Q: An exposed leucine, just past the end of a helix, stands out on the target, the flavoprotein NrdI from Erysipelotrichales. How does this 74-residue minibinder meet it?

Target: MKVVYASRTGNVQLMIDQLLISESLQIKTGKEIVSEPYLLFTYTDGYGEVPIEVSDFLTNNSNFIQGVIVSGDKGYGEAFCKAGDIISQEFDVPCLYRFENNGTDADVSAIQDIIDNV

Starting binder: GPLAFLDEKYQVLFRKFPPEAQPELLRLLQQTKASGASIHDAMLAQIAKFRPFFIARREAENPESRARRPGRQD

Predicted complex (target, then binder):
Amino acid sequence: MKVVYASRTGNVQLMIDQLLISESLQIKTGKEIVSEPYLLFTYTDGYGEVPIEVSDFLTNNSNFIQGVIVSGDKGYGEAFCKAGDIISQEFDVPCLYRFENNGTDADVSAIQDIIDNV
Amino acid sequence: GPLAFLDEKYQVLFRKFPPEAQPELLRLLQQTKASGASIHDAMLAQIAKFRPFFIARREAENPESRARRPGRQD
């Protein structure tokens, strides 16, 4: 399974660095193209928004998304991980996992199980 | 190469470990393979052991992430 991810402050990148993934692609501009099934890892921007580079990427890459894994900060209450909810609803894919900031050891294990079983 | 006995996903992750830890990690994975034990489980255990290093490296690469800013979740 291909992994596509966005990371601004390193929370998502740290998660990616701890996973057994043969192929990953970082979204940098949103103009990247993926023509195979993928899982999306994203952070939540500001007030529960989809990051602009992720929104731009999905405009042209929605055919192959299989699910979303999202980071957030629980200090934002209802906005926690809201980017994952927005993407899940808009593209009709499951929001497979939500983690806070860097995540925990348990989060790494749970996400690895998701990757292994998709 | 010395990692050829490992599937690609293990080689990718191996290279993210601290260079000074890689010789011992390689010996561990070679022994794991030889004994028929799970490379997958051995790598996950090593990820957990080295998580403080991965965190520290990411914080050093992203010093502004330590300063919280209003209106930001990440």

A: That leucine is L20, and binder helices 1 and 3 surround it. Helix 3 continues past the target's Q18 and L14, and the binder's tail reaches the loops around target T9 and T44. All structures and outcomes here are computed, with no binding measured.

Q: What is the impact of F54L+R58W on binding strength?

A: Predicted strength decreases. In helix 3, L54 only grazes target Q18, where phenylalanine rested. W58 lies against target T9, G10 and L14 but cannot keep arginine's salt bridge to D17. Either mutation could be responsible.

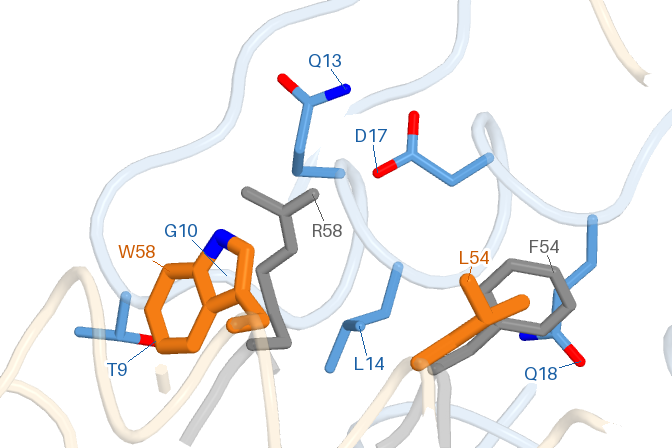
F54L and R58W near target L14, D17 and Q18, with old side chains gray, new ones orange and target residues blue. Here and below, any dashes link polar atoms that lie close in one sampled model; the text follows the consensus of the predictions, so the two can differ.

Q: Is R51T+G71L a stronger binder than the running best, or a weaker one?

A: A far weaker one, as predicted, with no reliable placement on the target. R51 in helix 3 had hydrogen-bonded to target Q18 and the G103 backbone and paired with D105. Threonine is short and uncharged, a plausible cause, though the tail mutation may contribute.

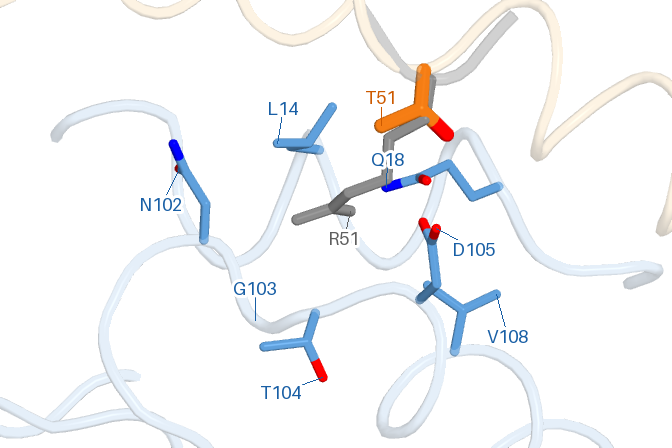
R51T, overlaid on the earlier pose, near target Q18, G103 and D105.

Q: Does L13Q+R72Q+D74G hold the target more tightly?

A: Seemingly yes, by a large predicted margin, making it the running best. In helix 1, Q13 keeps contact with target L20 and adds a hydrogen bond to the D17 backbone. In the tail, R72 sat near the target's likewise positive R8; neutral Q72 hydrogen-bonds to R8 and T9 instead. G74 gives up aspartate's hydrogen bonds. Relieving repulsion probably helps, but the credit cannot be divided.

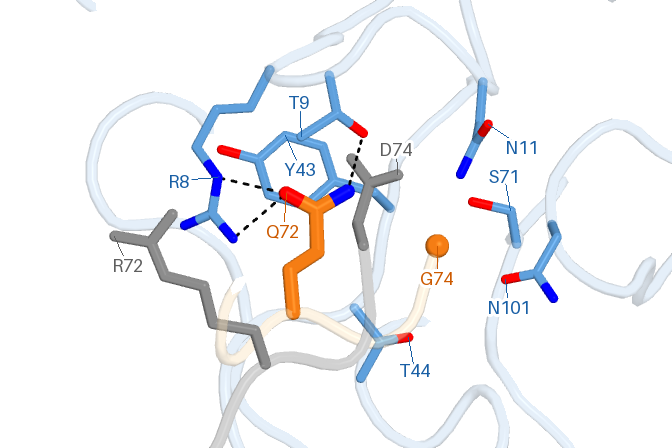
R72Q and D74G near target R8, T9, N11 and Y43.

Q: Which binds more tightly, Y10L+G71Y+Q73H or the running best?

A: The running best, in the predictions. L10 still touches target L20, but the tail loosens. Y71 loses glycine's backbone hydrogen bond to target G46, and H73 finds no lasting contact, whereas glutamine nestled among target T44, Y76 and F80.

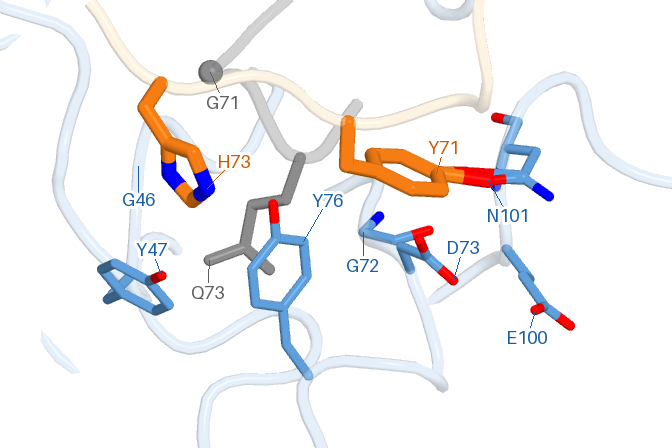
Q73H and G71Y near target G46 and Y76, with the old binder overlaid on the new pose.

Q: If I introduce Q13N+K16R+R69L, does binding go down?

A: Yes, it is predicted to drop. The shorter N13 hydrogen-bonds to the backbone of target I21 instead of D17, R16 shifts its bond from target I16 to D17, and L69 in the tail meets target T9. Binder E8, R51 and R58 each lose some contact, but no single cause stands out.

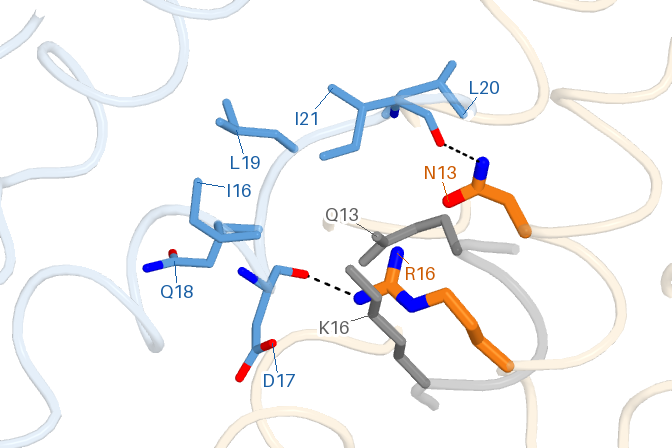
Q13N and K16R near target I16, D17, L20 and I21.

Q: What happens to binding with K9L+P70R+G71D?

A: Predicted binding gets much weaker. L9 in helix 1 retains lysine's contacts with target L20, I21 and S22, while R70 finds no steady partner. D71 loses the backbone bond to target G46, so the tail may need glycine's flexibility here.

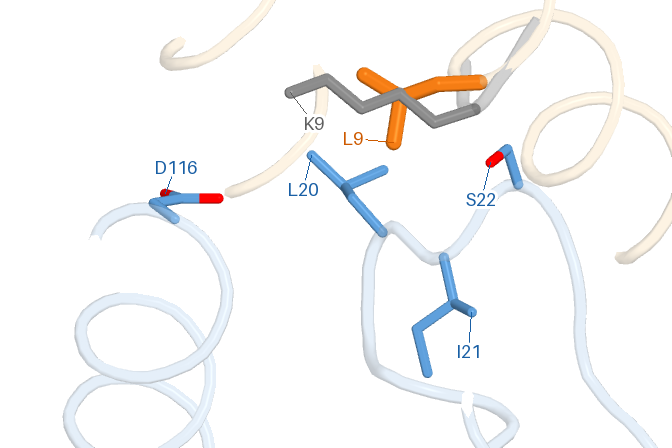
K9L beside target L20, I21 and S22.

Q: How does Q13Y+Q72F+G74Q affect binding strength?

A: Predicted strength decreases sharply, and no dependable binding arrangement emerges. Aromatic rings replace the glutamines that hydrogen-bonded to target D17, R8 and T9, and the tail's last residue gains a side chain. Lost bonds or crowding could be to blame.

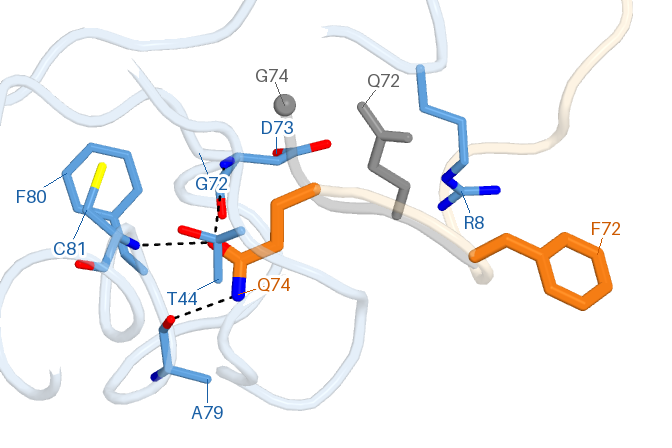
G74Q and Q72F with target R8, T44, D73 and F80.

Q: Is K9L+R69K+Q72R stronger or weaker than the running best?

A: Far weaker, by prediction. L9 slips off target I21, and K69 has no stable contact. R72 again sits beside target R8, and the tail's backbone bonds to G46 and T44 disappear. That fits charge repulsion, although K9L also appeared in another much weaker design.

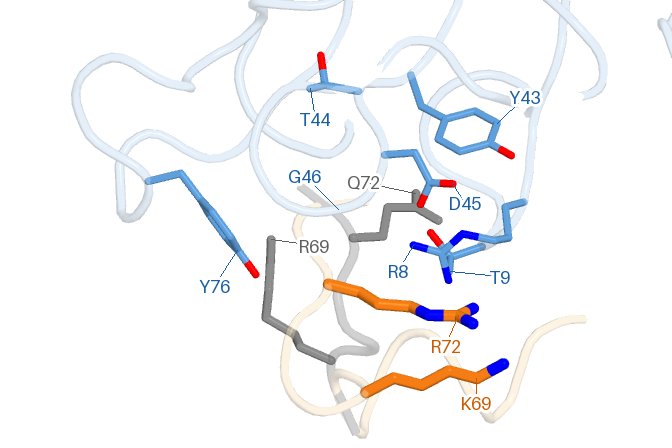
Q72R and R69K near target R8, T9 and Y76.

Q: Does R58M+Q73N grip more tightly?

A: Seemingly yes; predicted binding improves, and this becomes the running best. M58 trades the salt bridge to target D17 for nonpolar contact with L14, while binder K16 now pairs with D17. N73 only brushes the target, but binder Q72 moves into the pocket by target T44 and Y76 that Q73 occupied. Neither mutation is tested alone.

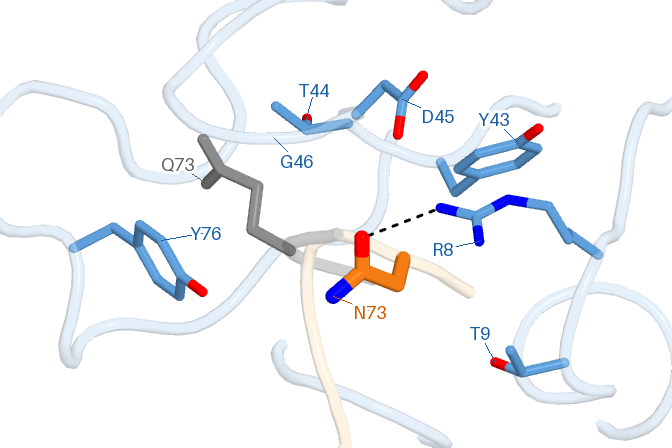
Q73N near target R8, Y43 and T44, with the old binder overlaid on the new pose.

Q: Which binds more tightly, Q11R+R69Y or the running best?

A: Neither; their predicted binding looks equivalent, so the running best stays. Position 11 in helix 1 makes no lasting contact with either side chain. Y69 settles against target R8 and T9, where arginine was unengaged, without evident benefit.

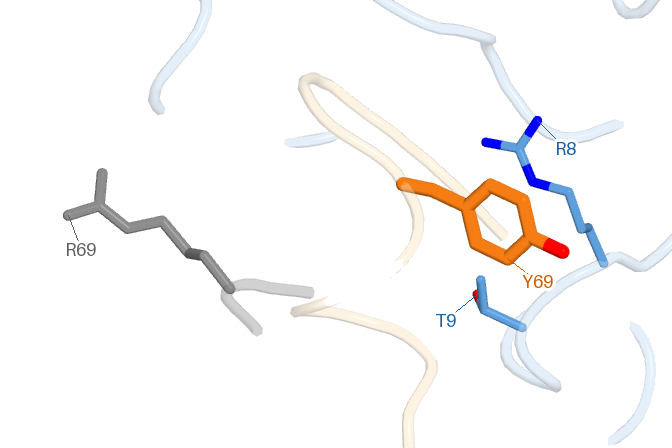
R69Y beside target R8 and T9, with the old binder overlaid on the new pose.

Q: If I introduce F54Y+Q72A, does binding go down?

A: No, it holds steady in the predictions, and neither mutation is kept. Y54 makes fuller contact with target D17 and Q18. A72 abandons the pocket, but binder N73 gains hydrogen bonds to target T44, S71 and G72, perhaps compensating.

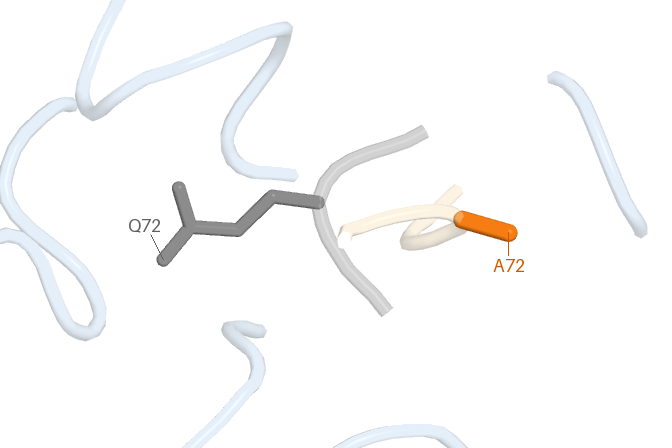
Q72A, with the old binder overlaid on the new pose and no target residue close enough to draw.

Q: What happens if we go with L44F+R51H?

A: Binding is predicted to weaken. F44 in helix 3 adds contact with target V108, yet binder H40 loses its bond to D116 and binder I47 leaves L20. H51 still hydrogen-bonds to target Q18 but misses G103 and D105, probably lacking arginine's reach and charge.

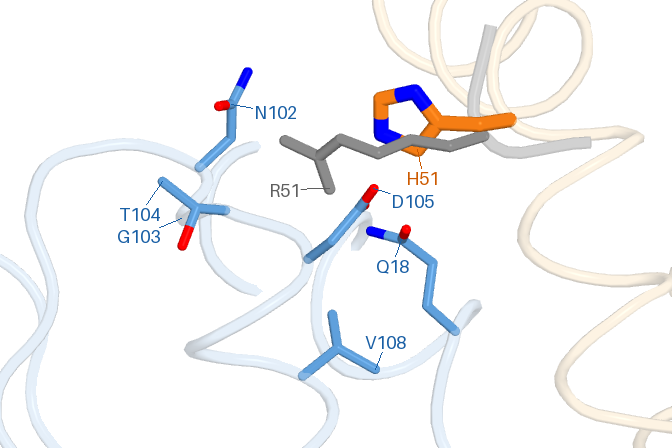
R51H near target Q18, G103 and D105.

Q: What does A48W+R51F+S65N do to binding strength?

A: Computed strength falls steeply. F51 lies against target L14 and Q18 but cannot supply arginine's polar bonds. Nearby W48 only skims the surface, and N65 in helix 4 loses serine's contact with target T9. Binder H40, L44 and I47 shed contacts too, suggesting that helix 3 sits less well.

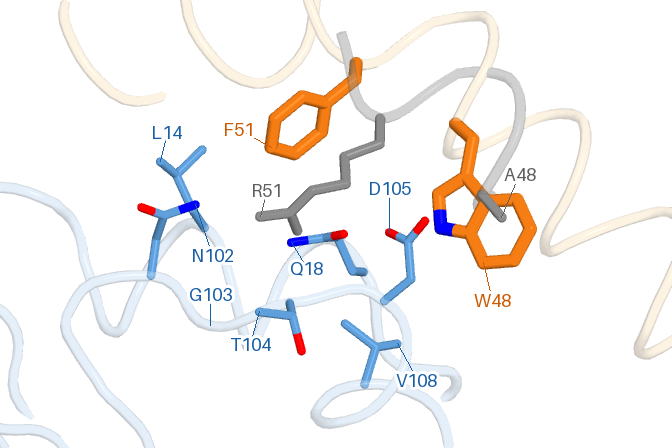
R51F and A48W near target L14, Q18 and D105.

Q: Is R51N+N73Y a stronger or a weaker binder?

A: A weaker one than the running best, as modelled. N51 keeps a hydrogen bond to target Q18 but loses G103, T104 and D105, so bonding to Q18 alone seems insufficient. Y73 adds a backbone bond to target N11, while binder I55 and S65 lose hold of L14 and T9.

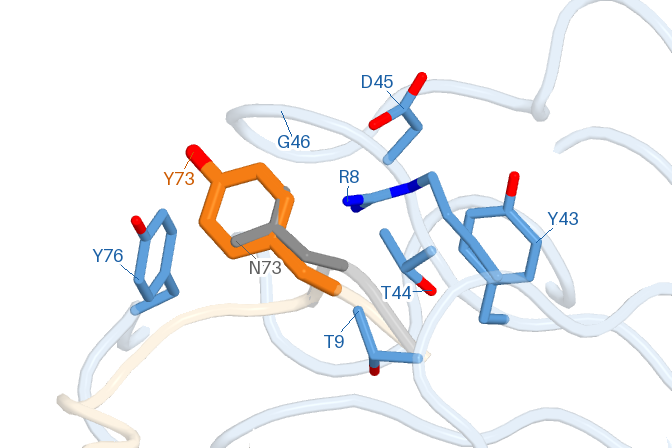
N73Y near target R8, Y43 and T44.

Q: Does K16E+I47E+I55D hold on more tightly?

A: Seemingly not; its predicted grip loosens greatly, leaving no trustworthy pose. E16 puts a negative charge where lysine paired with target D17. In helix 3, acids replace the isoleucines covering target L20 and L14. Repulsion and the cost of burying charge are both plausible reasons.

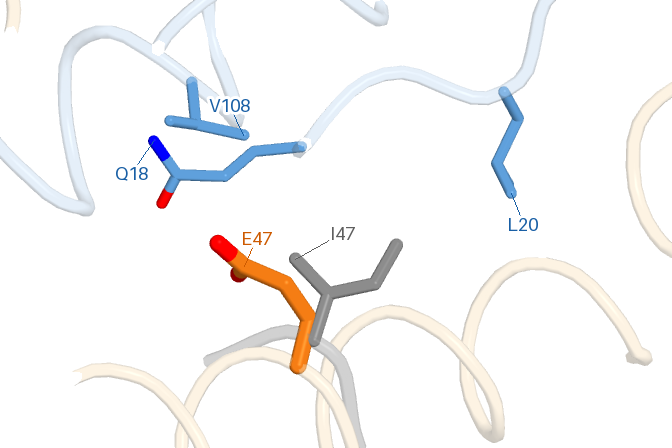
I47E, overlaid on the earlier pose, near target Q18, L20 and V108.

Q: Which binds more tightly, N62H+R68H or the running best?

A: Neither, by prediction, so nothing is carried forward. In the loops after helix 3, H62 adds target G10 to its T9 contact, and the previously idle position 68 hydrogen-bonds to target D73. Binder N73 gains bonds while Q72 and S65 lose contacts, possibly cancelling out.

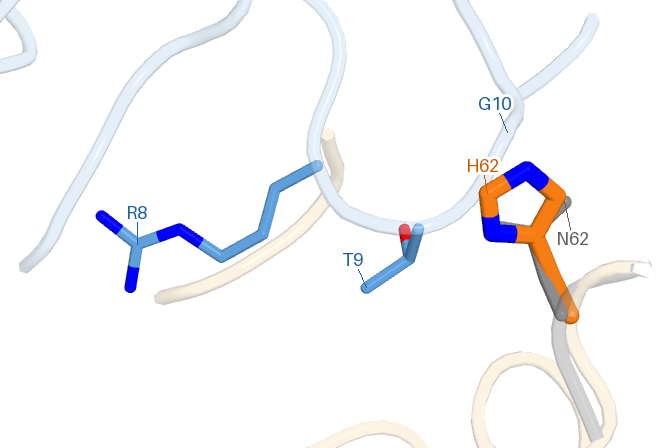
N62H beside target R8, T9 and G10.

Q: Which design is best overall?

A: The one carrying L13Q+R58M+R72Q+Q73N+D74G, predicted to bind far better than the start, with a confidently modelled interface.

Final binder: GPLAFLDEKYQVQFRKFPPEAQPELLRLLQQTKASGASIHDAMLAQIAKFRPFFIARMEAENPESRARRPGQNG

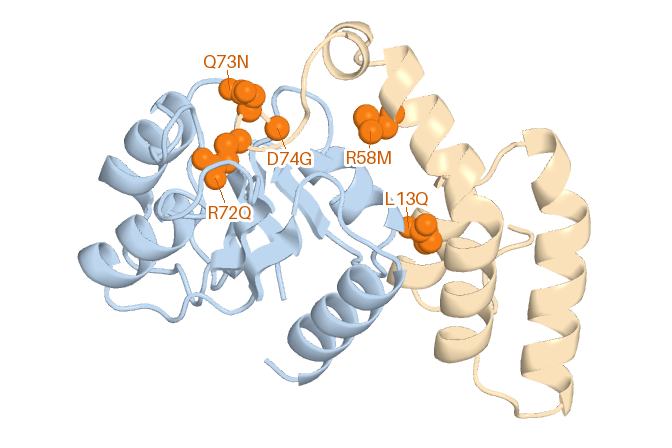
The final complex, target pale blue and binder pale orange, with side chains that differ from the start as orange spheres.

Q: What does this target want from a binder?

A: The predictions favor nonpolar cover for target L20, from binder Y10, M43, L44 and I47, and for target L14, from I55 and M58. Around target D17 they favor a hydrogen-bonding glutamine at 13 and positive side chains such as K16 and R57. At 51 they favor arginine, long enough to link target Q18, G103 and D105; every design replacing it fares worse.

In the tail, they favor glycine at 71 and 74 and a neutral amide at 72 or 73 to bond with the target's loops. They disfavor positive charge at 72 beside target R8, and acids facing D17 or the leucines. Since mutations always come in groups, each preference remains an inference.